Biochemist: The target is a ryanodine receptor Ryr domain-containing protein from Lachnospiraceae, possibly just one domain of it.

Target sequence: MVEKETEKLSDNMWKDLEQIAENVHNAWAQERLRQGWRYGSIYDRTDKTHPSLIPYGDLTELEKQVDRETALQVIRSLIRLGYRIEKE

Starting minibinder: GKLPSKEEIEKTLFEALKKDFNFSKEEEKIVKAFIDSFVENFVVKLLKKRAEELGEDYADYDLSKFAVFLKSVIKKLSQ

Predicted starting complex, target first:
Amino acid sequence: MVEKETEKLSDNMWKDLEQIAENVHNAWAQERLRQGWRYGSIYDRTDKTHPSLIPYGDLTELEKQVDRETALQVIRSLIRLGYRIEKE
Amino acid sequence: GKLPSKEEIEKTLFEALKKDFNFSKEEEKIVKAFIDSFVENFVVKLLKKRAEELGEDYADYDLSKFAVFLKSVIKKLSQ
């Protein structure tokens, strides 16, 4: 039985969540690059630089964990609405 | 910069989704409930914590990533 948001996830689930996080980061980065943003060590809206405009694998572990947790929380939001999530 | 309210976050995310999707009235109701659940249970706390650590300007970055996460899920549900 999958318990709600308090149940510890398996290593396989975390690997899937990381793949979602990487795919989302890549999509976000491609859109930013298309809009004229570039890598810079400081987030600057005027100069359009962002320190996270680097490959997902080069993000700090802290930033990756935020993306993994975000992927999880999007899925949990569906579950809270009564949806059931199954892996094929 | 000042952190957006829960309602402003929800509006921002919903409007970002509308750029990619053409929702019916029934679909809008479901999508708004989904956004409300996500924002209430996660986004508000995370934005506050990250603004304290990184500065309030990072809320725009975080919200743009959240919009992509939501779009990814909704696209799968639409297929």

Structural biologist: All structures and outcomes here are computed by a prediction model, with nothing measured in a lab.

Biochemist: What happens with F42Y in the binder's second helix and F66W in its third?

Structural biologist: The model finds this variant less likely to bind than the start. Tyr42 keeps phenylalanine's contacts with the target's Glu69, Thr70 and Gln73, and adds a hydrogen bond to Thr70. Phe66 rests against that same threonine, whereas Trp66 only grazes it. The larger ring may fit poorly, though the two effects can't be separated.

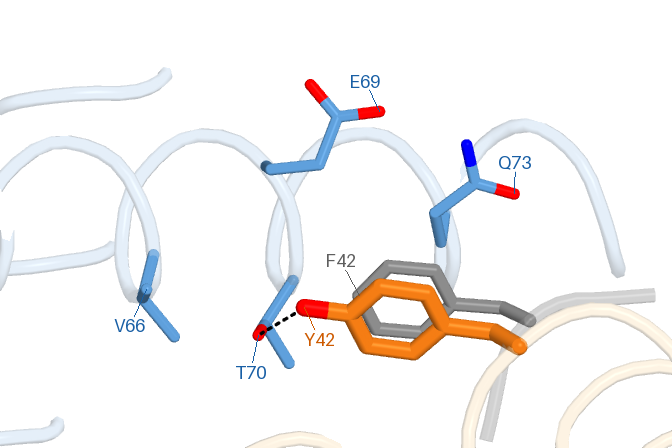
F42Y beside the target's Glu69, Thr70 and Gln73, with the old side chain gray, the new one orange and target residues blue. The close-ups each come from a single predicted structure, whose polar contacts are dashed; some don't hold up in repeat predictions, and the text doesn't count them.

Biochemist: What about K65Q with F69L, both in the third helix?

Structural biologist: Binding becomes far less likely, and the model can't place the binder reliably. The original Lys65 lies against the target's His25 and Trp28, hydrogen-bonds to His25 and forms a salt bridge with Asp67. Phe69 fills a largely hydrophobic patch including the target's Ala21, Val24, Thr70 and Ala71. Losing the charge, the ring or both could be responsible.

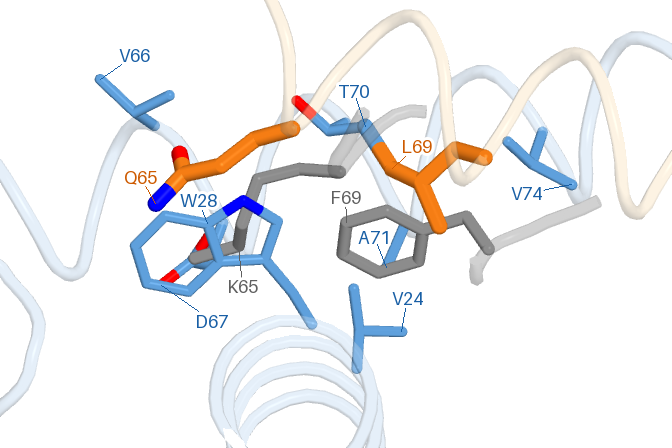
K65Q and F69L near the target's Val24, Trp28, Asp67 and Thr70.

Biochemist: And L70E with V73Y, further along that helix?

Structural biologist: This pair is also much less likely to bind, with no dependable modelled arrangement. The binder's Leu70 and Val73 both touch the target's Val74, and Val73 reaches Leu78 too. A charge and a bulky ring probably suit that greasy surface poorly.

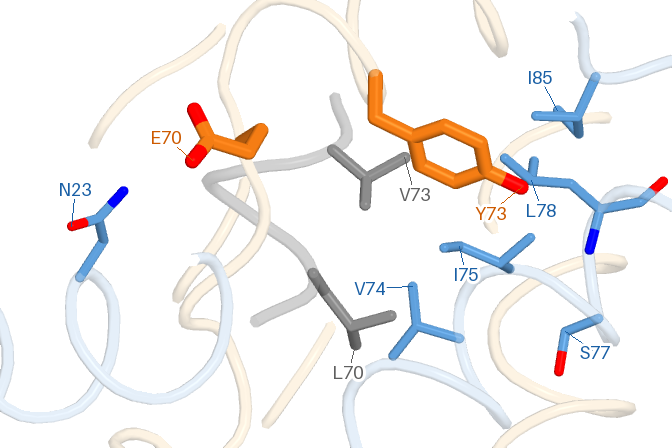
L70E and V73Y laid onto the earlier design's pose, near the target's Val74 and Leu78.

Biochemist: How do F34L and S37D fare in the second helix?

Structural biologist: They make binding more likely by the model, so this becomes the best design so far and both carry forward. Leu34 keeps the target's Ser77 and Leu78, trading Val74 for Leu81. Where Ser37 simply touches the target's Ser77, Asp37 hydrogen-bonds to it and forms a salt bridge with Arg80. That charge pairing is a plausible gain, but the leucine may contribute too.

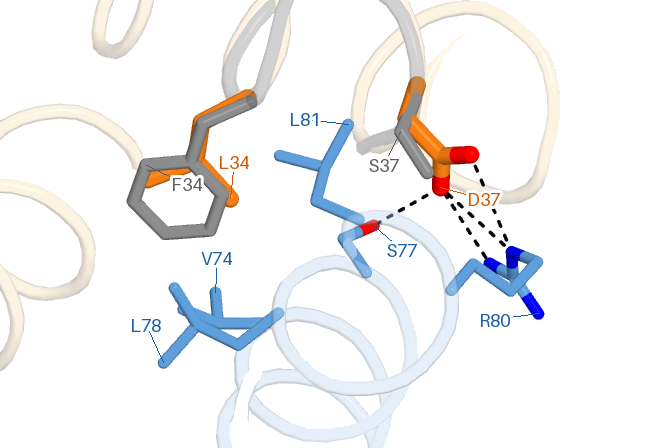
F34L and S37D with the target's Ser77, Leu78, Arg80 and Leu81.

Biochemist: From there, what if D20Q in the first helix accompanies L34F?

Structural biologist: The result is predicted to be far less likely to bind than the best design so far. Binder position 20 has no lasting target contact either way. The restored Phe34 regains the target's Val74, but the binder's Ala33 loses Leu81 and its Asp62 loses a salt bridge to Arg32. The ring may shift how the binder sits, though an indirect effect of Gln20 remains possible.

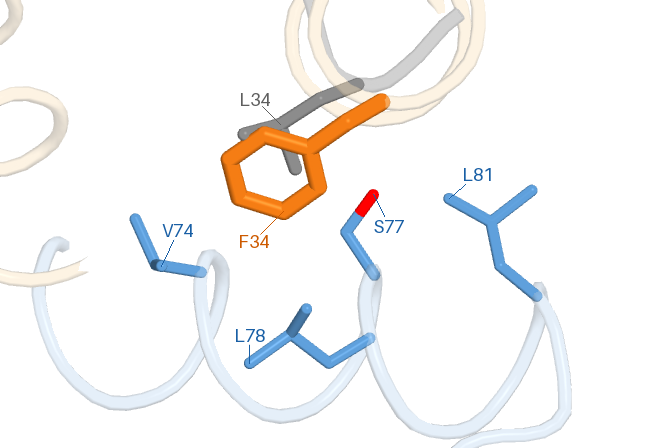
L34F among the target's Val74, Ser77, Leu78 and Leu81.

Biochemist: Suppose those second-helix positions take L34R and D37N.

Structural biologist: The modelled likelihood of binding falls steeply, and the binder's placement is uncertain. Arginine brings a charge to where Leu34 meets the target's Leu78 and Leu81, while asparagine lacks the charge that pairs Asp37 with the target's Arg80. Either could hurt.

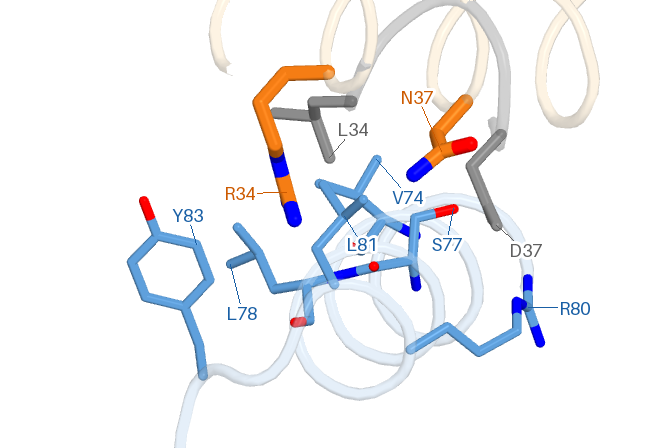
L34R and D37N laid onto the earlier design's pose, near the target's Leu78, Arg80 and Leu81.

Biochemist: What do L46V in the second helix and K65R in the third do?

Structural biologist: By the model, they leave the binder much less likely to bind. Leu46 only brushes the target's Val66, and valine loses that touch. Arg65 keeps the hydrogen bond to the target's His25, the contact with Trp28 and the salt bridge to Asp67, though it nestles less against His25 and Asp67. Such modest differences don't readily explain so large a drop.

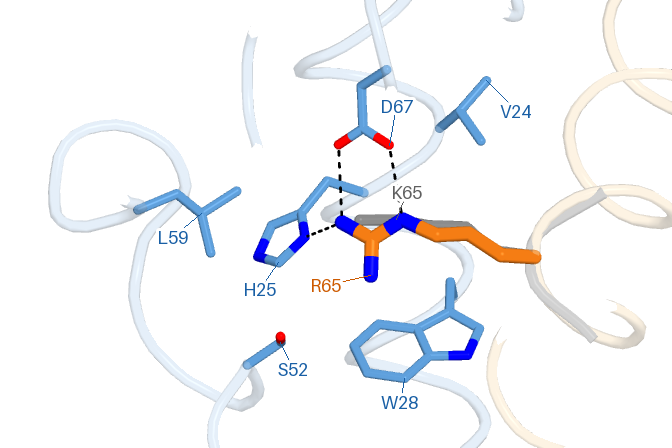
K65R beside the target's His25, Trp28 and Asp67.

Biochemist: How about L34Q and F38R, a helical turn apart?

Structural biologist: That variant is far less likely to bind, and the model settles on no trustworthy complex. The binder's Phe38 normally covers the target's Thr70, Gln73 and Val74, next to Leu34's patch. Making both side chains polar probably strips the second helix of much of its hydrophobic grip.

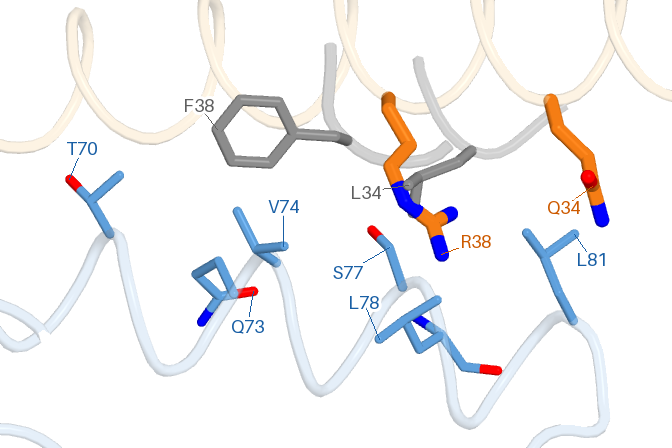
L34Q and F38R laid onto the earlier design's pose, near the target's Thr70, Gln73, Val74 and Leu78.

Biochemist: And N41L in the second helix, together with K65E?

Structural biologist: Predicted binding is again much less likely, without a reliable placement. The binder's Asn41 lies against the target's Arg80, where leucine would offer no polar group. Glu65 would face the target's Asp67, replacing attraction with repulsion, which seems the stronger suspect.

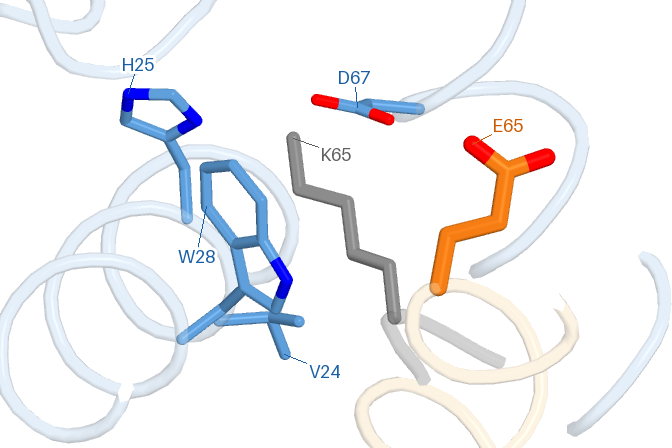
K65E laid onto the earlier design's pose, near the target's His25, Trp28 and Asp67.

Biochemist: What comes of L34K with Y61H, in the loop before the third helix?

Structural biologist: The model rates binding far less likely and leaves the arrangement unresolved. The binder's Tyr61 only skims the target's Arg45, so it has little contact to lose. Lysine's charge beside the target's Leu78 and Leu81 looks the likelier problem.

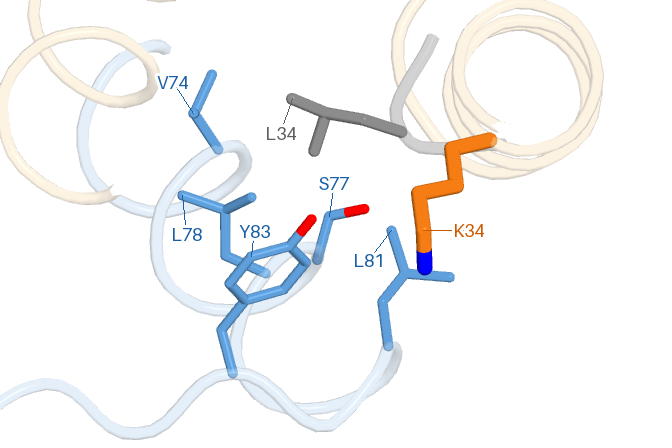
L34K near the target's Ser77, Leu78 and Leu81.

Biochemist: Then N41G with F66K?

Structural biologist: These make it much less likely to bind, with no convincing predicted complex. Glycine removes the side chain that meets the target's Arg80 and may loosen the binder's second helix. Lysine replaces the ring resting on the target's Thr70 with a flexible, charged chain.

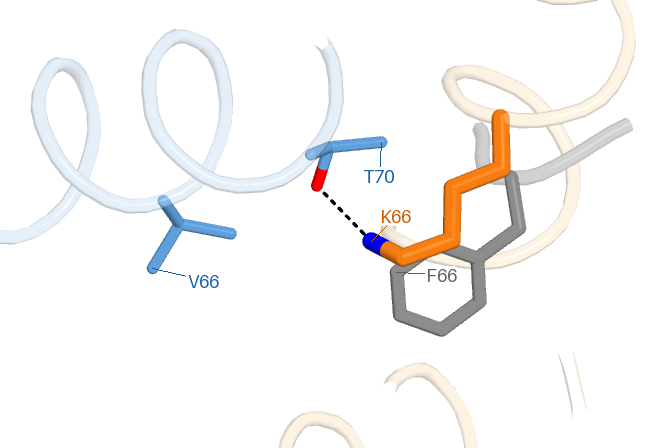
F66K near the target's Val66 and Thr70.

Biochemist: What about L34I and L46A, both in the second helix?

Structural biologist: The computed chance of binding drops sharply. Ile34 retains the target's Leu78 and Leu81 but loses Ser77, Ala46 no longer reaches Val66, and the binder's Leu77 loses the target's Tyr83. Isoleucine's branching near the backbone may fit badly. However, both variants that shorten Leu46 fare poorly, so it might matter for the binder's own fold.

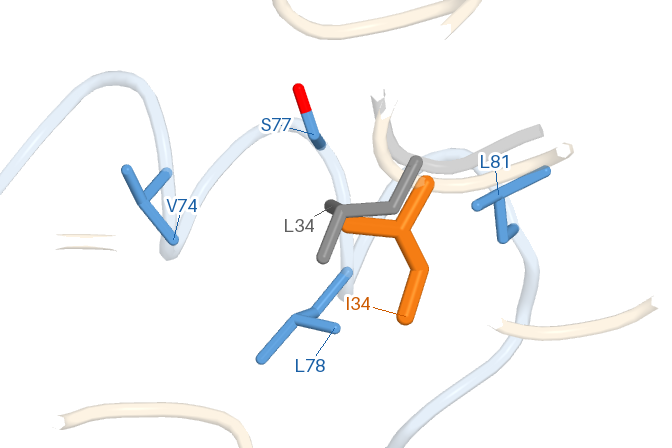
L34I with the target's Ser77, Leu78 and Leu81.

Biochemist: How does F42Y do alongside V68A in the third helix?

Structural biologist: This variant is more likely to bind, by the model, and becomes the best design so far, keeping both changes. Tyr42 again adds a hydrogen bond to the target's Thr70 while preserving the ring's contacts. Ala68 gives up the target's Val24 but stays against Trp28, and alanine generally suits helices better than valine. Either may help. The result also suggests that Trp66 is the liability in the earlier pairing with Tyr42.

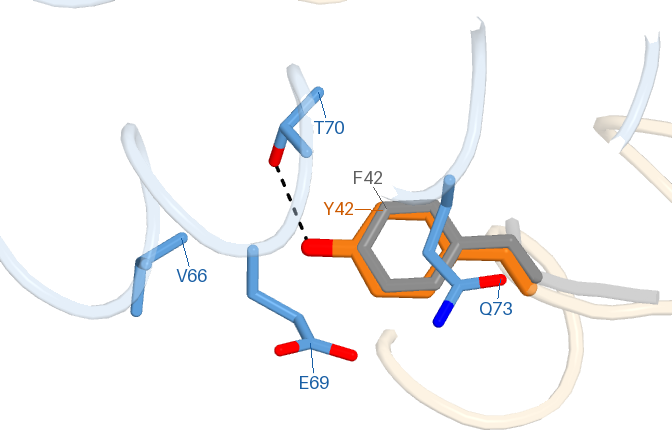
F42Y with the target's Glu69, Thr70 and Gln73.

Biochemist: On that design, what follows from N41Y and S64E, the latter early in the third helix?

Structural biologist: Binding is predicted to be less likely. Tyr41 touches the target's Arg80, as asparagine does. The binder's Ser64 hydrogen-bonds to the target's Trp28 and Arg32, but Glu64 hardly reaches either. Despite a charge that complements arginine, glutamate may be too long for that geometry.

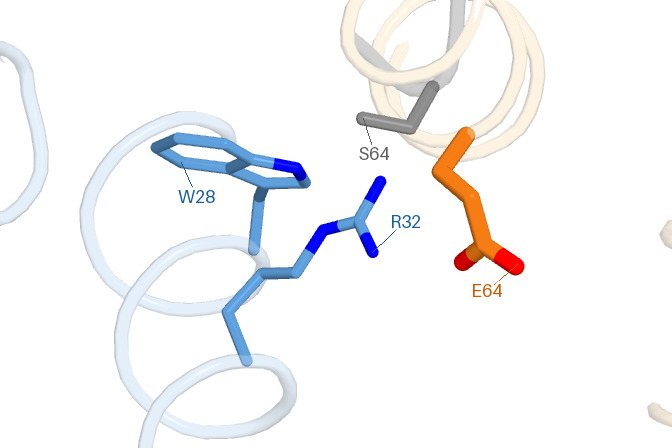
S64E beside the target's Trp28 and Arg32.

Biochemist: And replacing two binder rings, with F38L and F69M?

Structural biologist: The model judges it less likely to bind. Leu38 loses the target's Thr70 and the backbone hydrogen bond to Ser77. Met69 holds the target's Val24, Thr70 and Ala71 and gains Ile20, but loses Ala21 and Asp67. Both remain hydrophobic, yet probably fill these sites less well than phenylalanine.

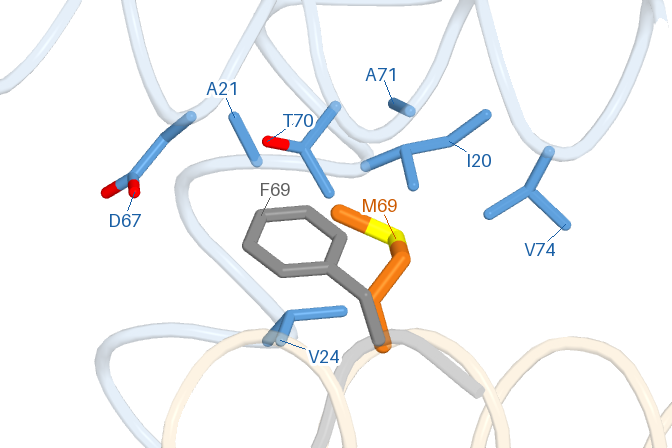
F69M among the target's Ile20, Ala21, Val24, Asp67, Thr70 and Ala71.

Biochemist: What if F38L comes with D37N instead?

Structural biologist: Then it is far less likely to bind in the prediction. Leu38 again lacks the target's Thr70 and the backbone bond to Ser77. Asn37 hydrogen-bonds to the target's Ser77 and Arg80 but can't form a salt bridge. The steeper fall suggests that aspartate's charge matters, although no variant isolates it.

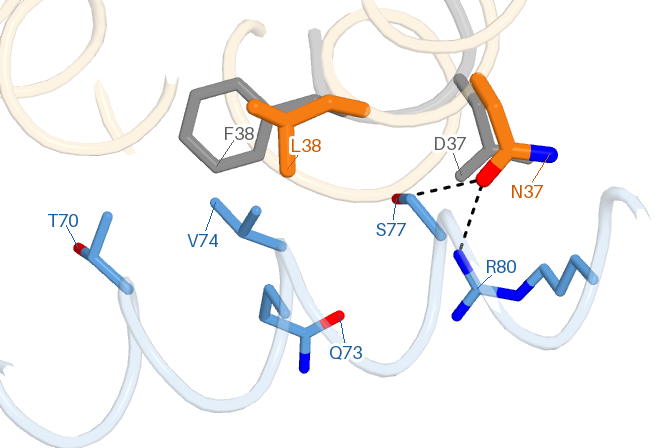
D37N and F38L with the target's Thr70, Gln73, Val74, Ser77 and Arg80.

Biochemist: How do the third-helix neighbors F69R and L70F fare?

Structural biologist: Together they make modelled binding much less likely. Arg69 forms a salt bridge with the target's Asp67 but loses Ala21 and Ala71. Phe70 touches the target's Val74 as leucine does, while the binder's Val73 loses Leu78. A new charge pair apparently doesn't make up for disturbed hydrophobic packing.

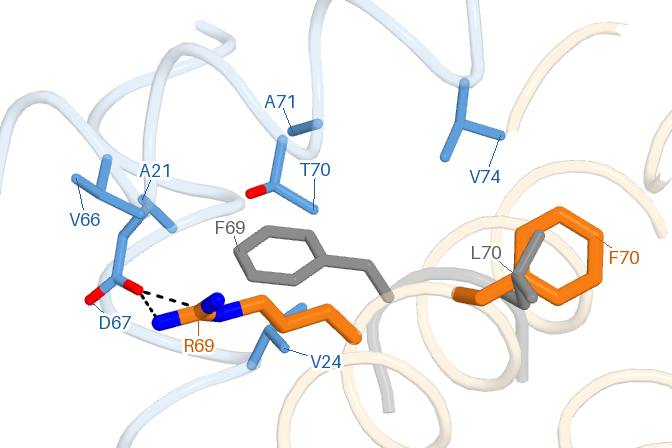
F69R and L70F near the target's Ala21, Val24, Asp67, Ala71 and Val74.

Biochemist: And A33V with L34F in the second helix?

Structural biologist: By the model, binding is far less likely. Val33 touches the target's Leu81, as alanine does, and Phe34 adds Val74, while the binder's Lys65 loses its snug contact with the target's His25. These contacts don't explain the size of the loss, but both returns to Phe34 fare badly, which points toward leucine there.

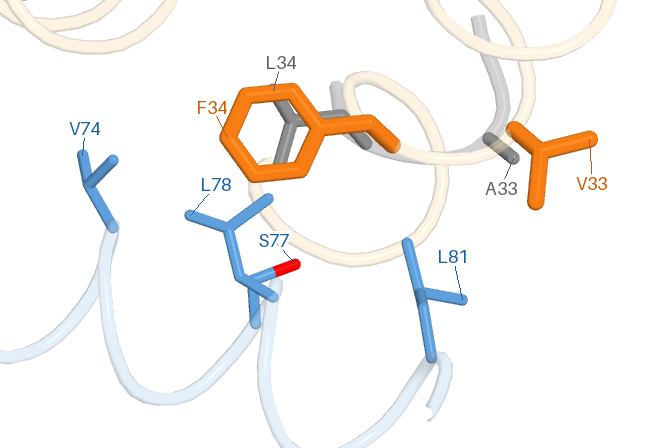
A33V and L34F beside the target's Val74, Ser77, Leu78 and Leu81.

Biochemist: Which design is best overall?

Structural biologist: The one with F34L, S37D, F42Y and V68A. It is far more likely to bind than the start, by the model, and its interface is confidently predicted.

Final sequence: GKLPSKEEIEKTLFEALKKDFNFSKEEEKIVKALIDDFVENYVVKLLKKRAEELGEDYADYDLSKFAAFLKSVIKKLSQ

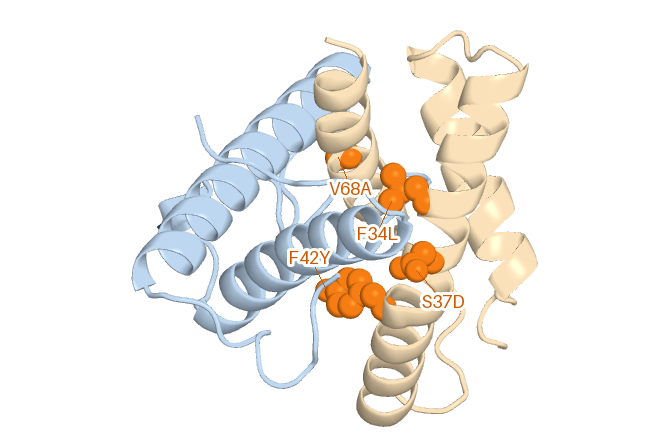
The final complex, with the target pale blue, the binder pale orange and side chains that differ from the start as orange spheres.

Biochemist: So what does this target want from a binder?

Structural biologist: The predictions favor two helices covering its hydrophobic surface, though paired changes leave each position's role an inference. On the binder, that means leucine at 34 against the target's Leu78 and Leu81, phenylalanines at 38, 66 and 69 around its Thr70, and Leu70 and Val73 over its Val74. Tyrosine at 42 offers Thr70 a hydrogen bond, and a small alanine suffices at 68 beside the target's Trp28.

Around that core, they favor matched polar partners: binder Asp37 for the target's Ser77 and Arg80, Lys65 for its His25 and Asp67, and Ser64 for its Trp28 and Arg32. They argue against putting charges into the hydrophobic patches, removing either of those salt bridges or shortening the binder's Leu46. Even similar side chains, such as isoleucine at 34, tryptophan at 66 or arginine at 65, appear only in variants predicted to be less likely to bind.